An arginine juts from a helix of the target, ribonuclease VapC from Thermoproteota, and meets an aspartate and a cluster of aromatic rings on the starting antibody Fv. All structures and outcomes here come from prediction rather than measurement, and real binding may differ.

Target: MTVLDASFLAKVVLEEEGSRAARRLLRGWLEAGEPLHTVDLAYAELVNVLWKHAAKIGDLEPGQALEALEDLDRLWRLLDVHPAPELARDALRIAVEENVTGYDALYLAAATRYGGPLATFDQRLAAAAHRLGVTVAP

Starting antibody: VH: EVQLQESGPGLAKPSQTLSLTCSVTGSSVTDGDWNWIRKFPGNKLEYMGYISFLGFKFYNPSLKSQISITRDTSKNHYYLQLNSVTTEDTATYYCAREGYLYDGLDVWGTGTTVTVSS VL: DIVLTQSPASLPVSLGQRATISCRASKSLIDSGKNYLHWYQQKPGQPPKPLIYLASNLASGVPARFSGSGSGTDFTLNIHPVEEEDAATYYCQHNVDAPDTFGGGTKLEIK

Co-folded model of the target and the binder:
């Protein structure tokens, strides 16, 4: 079982450094029948990422950002999506103990509950995962 | 066995849109990553972009403003559109598959040559 | 962009001898313990044909006289013994990160 965070999902739907690696991992997991998980928060985080690319960075036109959101919707239907309230107590404990945000801790809580690797490109989140004995991909 | 075949106009004029088709047999276009590559006079190869098995489209940044890759799953085809072509777009165009293990471009079409001239 | 530099550009070789073609990358091609470097053979009027994938694995139907080696940034294609049908242009290619790029090619000629 593998938990995907927003940074991983962003690499999959966008074309940036690390995107080929992210898509290779995703394809391999889908071909192997690996159960893929995320937290419902990830969708909102992706909306914010796309807004930033269109409105702040300027490397996406608004139409391209909407297309990436449609791509995310197709991928989202393949994921087992966990409600944040379901993870909240474990996430709060992890956030305090590991000194990470509550947002990041939701992914760590999911990864520890399901015993799966955490798929992320966020170095702080990866470091926290390692301290918790959670395998990180890539 | 998987087979790919390109088709296109052979000749285009500067500023026109170039449209190419890749016909896929022996596999579904939903089962693989489907690429466009071109070979220039002088034998240089350029990777252009692909449409993924999920239908996501990814382009070489050097072509981003010109290129569109789409597919038609009912015809089992995928397409290249290249806008505002110039004589520098004269090349042999190949469609090619990347398998799910990412061990390179394992099946290639035969290629179609496009000359862009006045 | 990752630049792949092939040498030599032209390689004349006698039948039965060894041909050695180099591909050097401007950045490491390793991801998750694999080298994402591939070799293709292209004869005039034909599309490129897969030879070697992931640096060292023979593609289906490729004779054992072809071999690939190297890791990280330095890779080698070896042909021994060279046969007449090996006259072709050889390309390396990476798919480790976007955009994929190709080497400039090495033309193998039989003396």
């Amino acid at each position: 079982m593998t938990v995907l965070d927003a940074s991983f999902l962003a690499k999959v739907v966008l074309e940036e450094e690390g995107s080929r690696a992210a898509r290779r991992l995703l394809r391999g997991w889908l071909e192997a029948g690996e159960p893929l998980h995320t937290v419902d928060l990830a969708y909102a985080e992706l909306v914010n990422v796309l807004w930033k690319h269109a409105a702040k960075i300027g490397d996406l036109e608004p139409g391209q950002a909407l297309e990436a959101l449609e791509d995310l919707d197709r991928l989202w239907r393949l994921l087992d999506v966990h409600p944040a309230p379901e993870l909240a107590r474990d996430a709060l404990r992890i956030a305090v103990e590991e000194n990470v945000t509550g947002y990041d801790a939701l992914y760590l809580a999911a990864a520890t509950r399901y015993g799966g690797p955490l798929a992320t490109f966020d170095q702080r989140l990866a470091a926290a995962a390692h301290r918790l004995g959670v395998t990180v991909a890539p | 066995e998987v087979q790919l075949q390109e088709s296109g106009p052979g000749l285009a004029k500067p500023s026109q849109t170039l449209s190419l088709t890749c016909s896929v047999t022996g596999s579904s276009v939903t089962d693989g990553d489907w690429n466009w590559i071109r070979k220039f006079p002088g034998n240089k190869l350029e990777y252009m972009g692909y449409i993924s098995f999920l239908g996501f489209k990814f382009y070489n940044p050097s072509l981003k403003s010109q290129i569109s890759i789409t597919r038609d799953t009912s015809k089992n085809h995928y397409y290249l559109q290249l806008n505002s072509v110039t004589t520098e777009d004269t090349a042999t165009y190949y469609c090619a598959r990347e398998g799910y293990l990412y061990d390179g471009l394992d099946v290639w079409g035969t290629g179609t040559t496009v000359t862009v001239s006045s | 962009d990752i630049v792949l530099t092939q040498s030599p550009a032209s390689l004349p070789v006698s039948l039965g001898q060894r041909a050695t073609i180099s591909c050097r990358a401007s950045k490491s091609l390793i991801d998750s313990g694999k080298n994402y470097l591939h070799w293709y053979q292209q004869k005039p009027g034909q599309p490129p044909k897969p030879l070697i994938y992931l640096a060292s694995n023979l593609a289906s139907g490729v004779p054992a006289r072809f071999s690939g080696s190297g890791s990280g940034t330095d890779f080698t294609l070896n042909i021994h013994p060279v046969e007449e049908e090996d006259a072709a242009t050889y390309y390396c290619q990476h798919n480790v990160d976007a955009p994929d790029t190709f080497g400039g090619g090495t033309k193998l000629e039989i003396k």

That arginine is target R27, and R20, R23 and R24 lie nearby. Numbering runs sequentially along each chain. Each variant is built on, and compared with, the best design so far, called the parent sequence.

## Light-chain 97

Light-chain D97 hydrogen-bonds to the backbone of target G18 but sits near the like-charged target E17. Does D97E make a better or a worse binder?

A worse one, by prediction. The glutamate only grazes target R20, and light-chain D31 loses its salt bridge to target R24. The longer side chain may fit the backbone bond poorly.

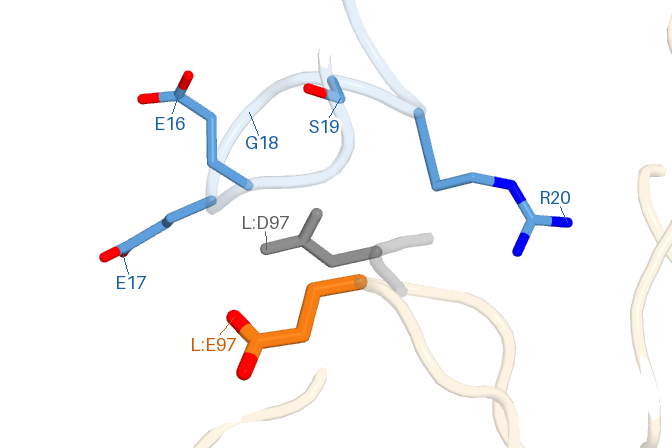
Light-chain D97E beside target E17, G18 and R20, with the old side chain gray, the new one orange and target residues blue. These views use one predicted model apiece and draw its polar contacts as dashes; only those that persist from model to model count as bonds in the text.

## Heavy-chain aromatics

Heavy-chain Y50 hydrogen-bonds to target R23, while F53, F58 and Y100 lie against target R27/L30, E15/R23 and R27/E31, respectively. What verdict would you give Y50F+F53L+F58Y+Y100M?

Strongly unfavourable: predicted binding falls sharply. The model cannot place this antibody reliably, so new contacts are unknown and no single substitution can be blamed.

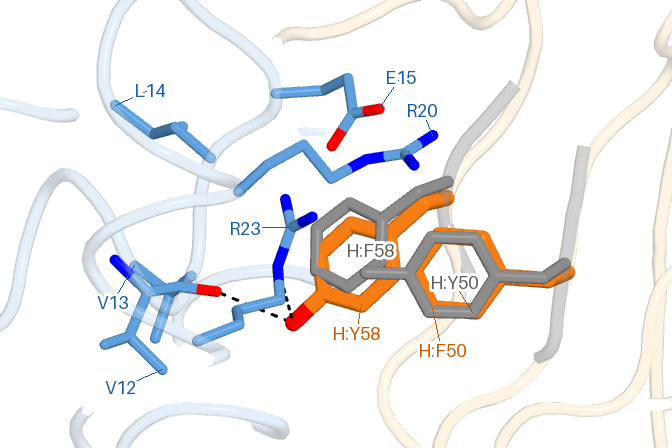
Heavy-chain F58Y and Y50F near target E15, R20 and R23.

## Heavy-chain 32

Heavy-chain G32 just brushes target R27. Does G32D retain, exceed or fall short of the parent sequence's binding?

It exceeds it in the prediction and is carried forward. The aspartate also makes little contact, so the gain has no clear structural explanation, though a negative charge plausibly suits the nearby arginine.

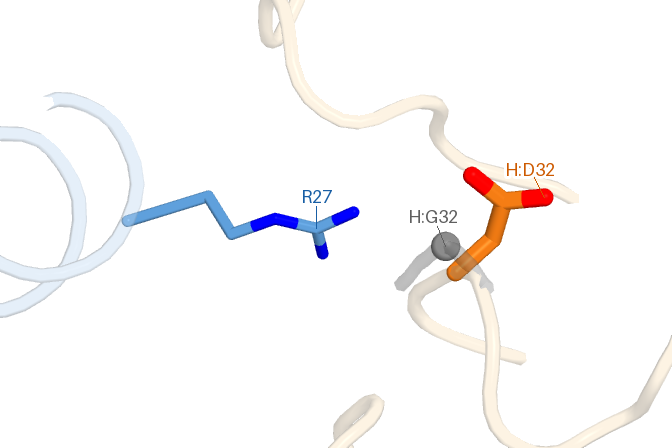
Heavy-chain G32D beside target R27.

## Light-chain 32 and 98

Light-chain S32 has no stable contact, and light-chain A98 rests on target E15. Is S32L+A98S tolerated without loss of affinity?

Yes, predicted affinity even improves, and both substitutions stay. The leucine settles against target A21, R24 and L25, while the serine adds a hydrogen bond to target E15. Either the buried nonpolar surface or the new bond could account for the gain.

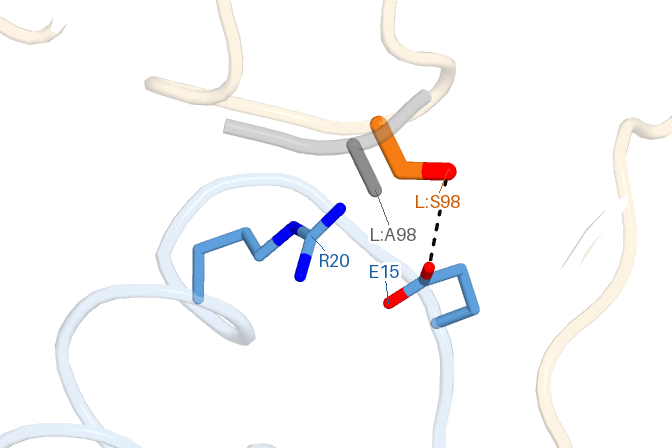
Light-chain A98S near target E15 and R20.

## Heavy-chain 53 and 103

Heavy-chain F53 covers target R27 and L30, whereas heavy-chain D103 has no lasting partner. Does F53Y+D103Y tighten or loosen the modelled complex?

Neither; it is about unchanged, and the parent sequence stands. Heavy-chain Y53 keeps the same neighbours, and Y103 finds none, so the new groups seem to add little.

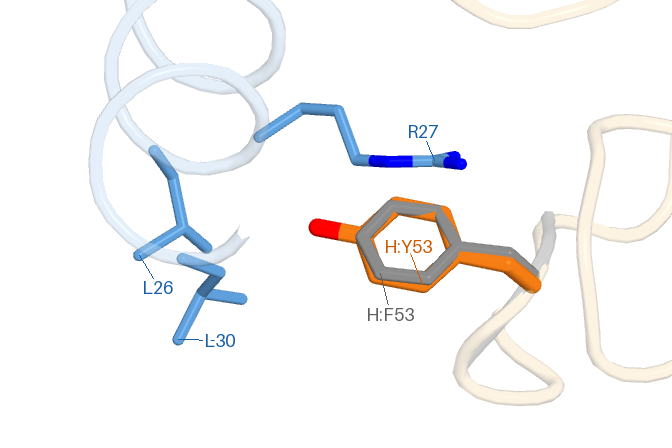
Heavy-chain F53Y beside target L26, R27 and L30.

## Heavy-chain 31 and light-chain 100

Heavy-chain D31 bonds through its backbone to target R27, and light-chain D100 forms a salt bridge with target R20. Could you order heavy-chain D31E + light-chain D100E without worrying about losing binding?

No, binding is expected to drop. Both contacts survive, but heavy-chain E98 loses a salt bridge to target R24. The extra length may disturb neighbouring charge pairs, though the cause is unclear.

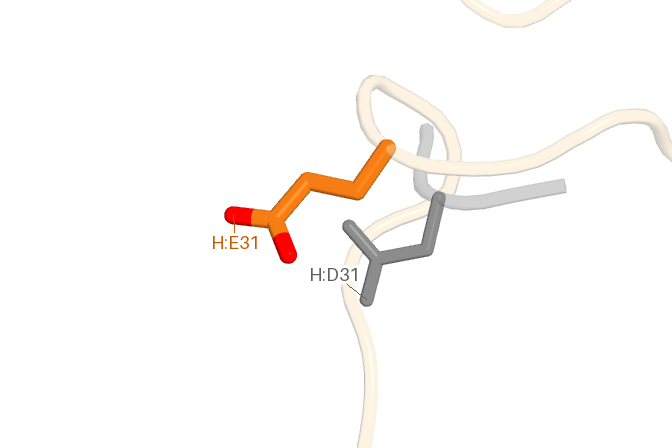
Heavy-chain D31E, with no target residue close enough to draw.

## Heavy-chain 98 and light-chain 36

Heavy-chain E98 pairs with target R20 and R24, and light-chain Y36 leans on target R24. Is the antibody better or worse with heavy-chain E98G + light-chain Y36S?

Far worse, the model predicts. The glycine and serine hardly reach the target. Removing a countercharge and a ring together probably leaves these arginines poorly supported.

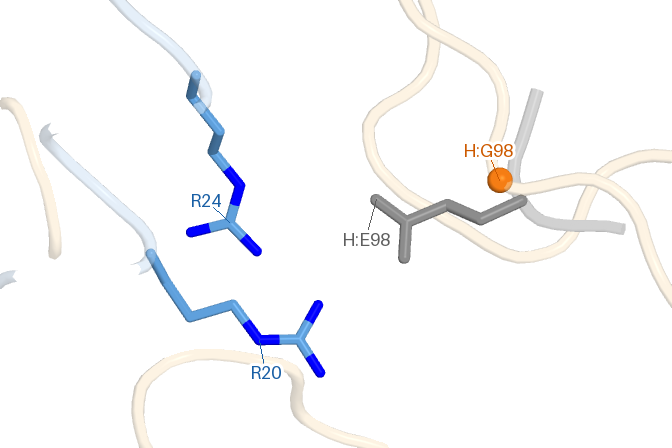
Heavy-chain E98G near target R20 and R24.

## Light-chain 36

Light-chain Y36 lays its ring against target R24. How would you judge Y36D?

Very unfavourable, with a large fall in predicted binding. The aspartate does form a salt bridge with target R24, but heavy-chain E98 loses its bridge to target R20. With serine also appearing in a much weaker design, this position seems to need the ring's broad surface more than a charge.

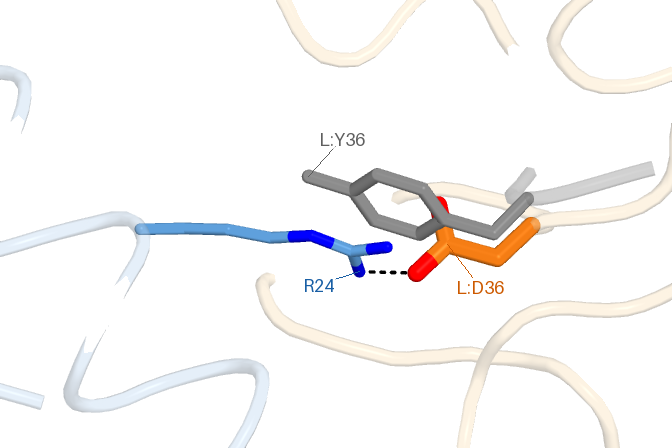
Light-chain Y36D beside target R24.

## Heavy-chain rings and light-chain 32

Heavy-chain F53, F56 and F58 touch target R27/L30, D71/R74 and E15/R23, respectively, and light-chain L32 touches target A21, R24 and L25. Does heavy-chain F53W+F56D+F58E + light-chain L32Q match, beat or trail the parent sequence?

It trails far behind in predicted binding. Heavy-chain W53 reaches more leucines, and E58 bridges to target R20 and R23. However, heavy-chain D56 faces the like-charged target D71, heavy-chain E98 loses its salt bridges, and light-chain Q32 keeps only target L25. Repulsion and lost packing probably outweigh the gains.

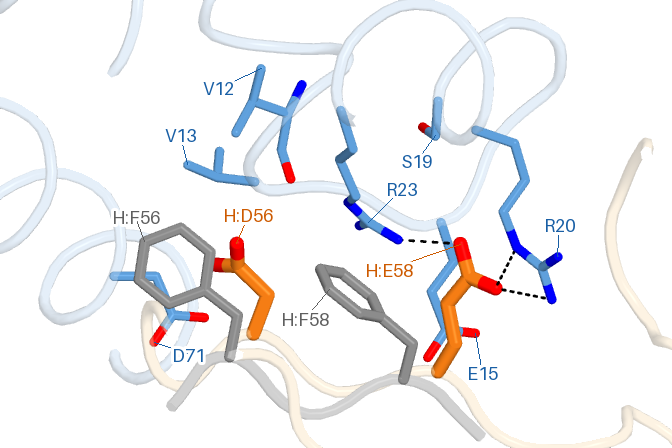
Heavy-chain F58E and F56D near target E15, R20, R23 and D71.

## Heavy-chain 53, 99, 103 and light-chain 97

Heavy-chain F53 sits on target R27 and L30, heavy-chain G99 and D103 make no consistent contact, and light-chain D97 lies near target E17. Does affinity survive heavy-chain F53Y+G99K+D103Y + light-chain D97E?

Yes, it is predicted to rise, and all four substitutions are kept. Heavy-chain Y103 now lies against target R24, Y53 holds its place, and light-chain E97 no longer crowds target E17. Heavy-chain K99, the only substitution not seen earlier, has no steady partner. It might reshape its loop, but it is never tested alone, so credit belongs to the combination.

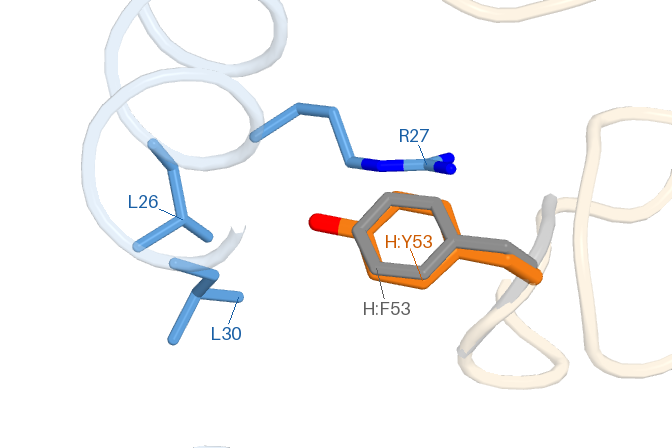
Heavy-chain F53Y against target L26, R27 and L30.

## Heavy-chain 54

Heavy-chain L54 hydrogen-bonds through its backbone to target R74. In the model, does L54I tighten or loosen the complex?

It loosens it. The backbone bond persists, so contacts do not explain the loss. Isoleucine branches closer to the backbone and may fit less well near target L26 and L78.

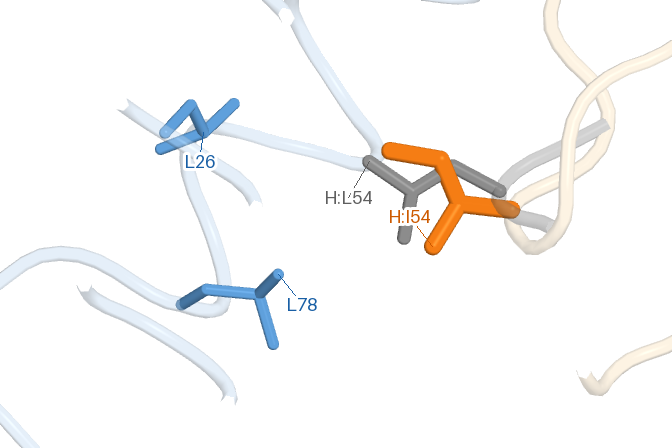
Heavy-chain L54I near target L26 and L78.

## Light-chain 98

Light-chain S98 nestles against target E15. Is S98N safe to order?

No, binding is expected to drop steeply. The asparagine almost loses touch with target E15, and heavy-chain G55 and F56 let go of target R74. Alanine and serine both fit here, suggesting room for only a small side chain.

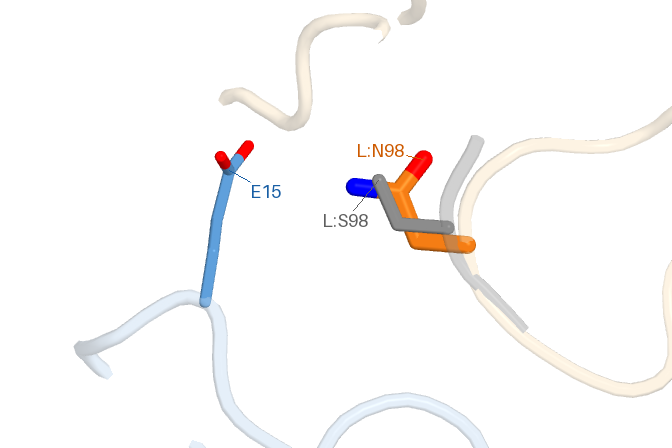
Light-chain S98N beside target E15.

## Heavy-chain 100

Heavy-chain Y100 spreads over target R27, G28 and E31. Would you expect a better or a worse binder from Y100K?

Neither; predicted binding is comparable, and the tyrosine stays. The lysine gains a salt bridge to target E31 but brings positive charge near target R27, effects that may cancel.

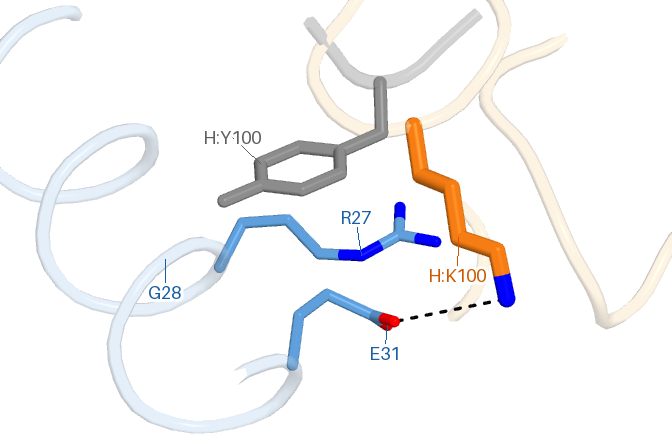
Heavy-chain Y100K beside target R27, G28 and E31.

## Heavy-chain 54 again

Heavy-chain L54 has its backbone bonded to target R74. What is your verdict on L54E?

Highly unfavourable, as computed binding goes far down. The backbone bond remains, but heavy-chain Y53 leaves target L30 and heavy-chain E98 parts from target R20. A charge probably suits the nearby leucines poorly, and the isoleucine result suggests that shape matters too.

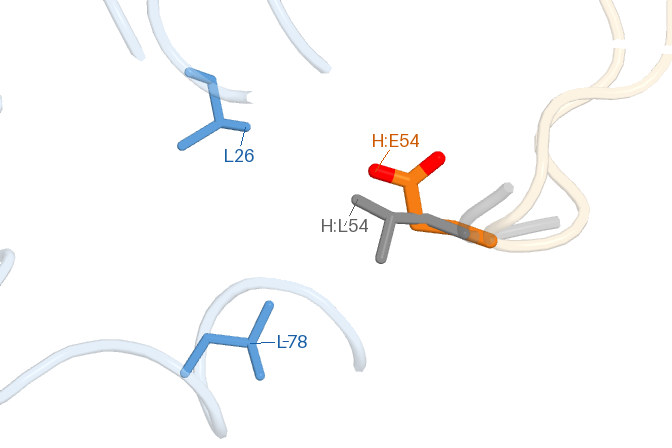
Heavy-chain L54E near target L26 and L78.

## Heavy-chain 53 and 56

Heavy-chain Y53 contacts target R27 and L30, and heavy-chain F56 contacts target D71 and R74. Does Y53W+F56Y keep, surpass or fall below the parent sequence's binding?

It falls below it in the prediction. The tryptophan adds target L26, while the new tyrosine shifts to target V13 and R23 and hydrogen-bonds to target E15. Heavy-chain K57 loses its salt bridge to target E67, so the larger side chains may displace the loop.

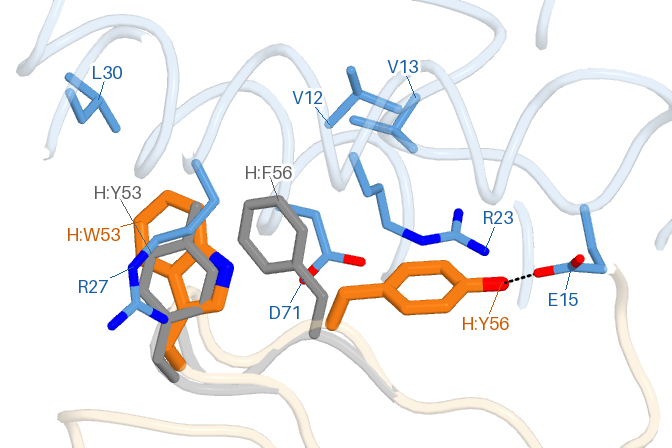
Heavy-chain F56Y and Y53W among target V13, E15, R23, R27, L30 and D71.

## What the target wants

The best design carries heavy-chain G32D+F53Y+G99K+D103Y and light-chain S32L+D97E+A98S. It is predicted to bind far better than the starting antibody, with a confidently modelled interface.

Final antibody: VH: EVQLQESGPGLAKPSQTLSLTCSVTGSSVTDDDWNWIRKFPGNKLEYMGYISYLGFKFYNPSLKSQISITRDTSKNHYYLQLNSVTTEDTATYYCAREKYLYYGLDVWGTGTTVTVSS VL: DIVLTQSPASLPVSLGQRATISCRASKSLIDLGKNYLHWYQQKPGQPPKPLIYLASNLASGVPARFSGSGSGTDFTLNIHPVEEEDAATYYCQHNVESPDTFGGGTKLEIK

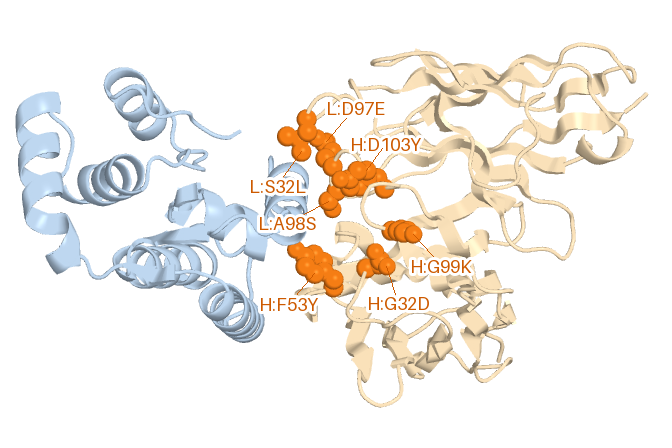
The whole final complex, with the target pale blue, the antibody pale orange and side chains that differ from the start as orange spheres.

The predictions favor meeting the target's arginines with both acids and rings. Target R20 pairs with heavy-chain E98 and light-chain D100. Target R27 now pairs with heavy-chain D32 and is covered by heavy-chain Y53 and Y100, though lysine is tolerated at 100. Target R23 takes heavy-chain Y50 and F58, and target R24 takes light-chain Y36 and heavy-chain Y103.

Around this core, they favor leucine at heavy-chain 54 and light-chain 32, phenylalanine at heavy-chain 56, and a small residue at light-chain 98. They argue against trading rings for acids, even when a salt bridge results, against placing a charge at heavy-chain 54, and against assuming that a similar side chain is a harmless swap.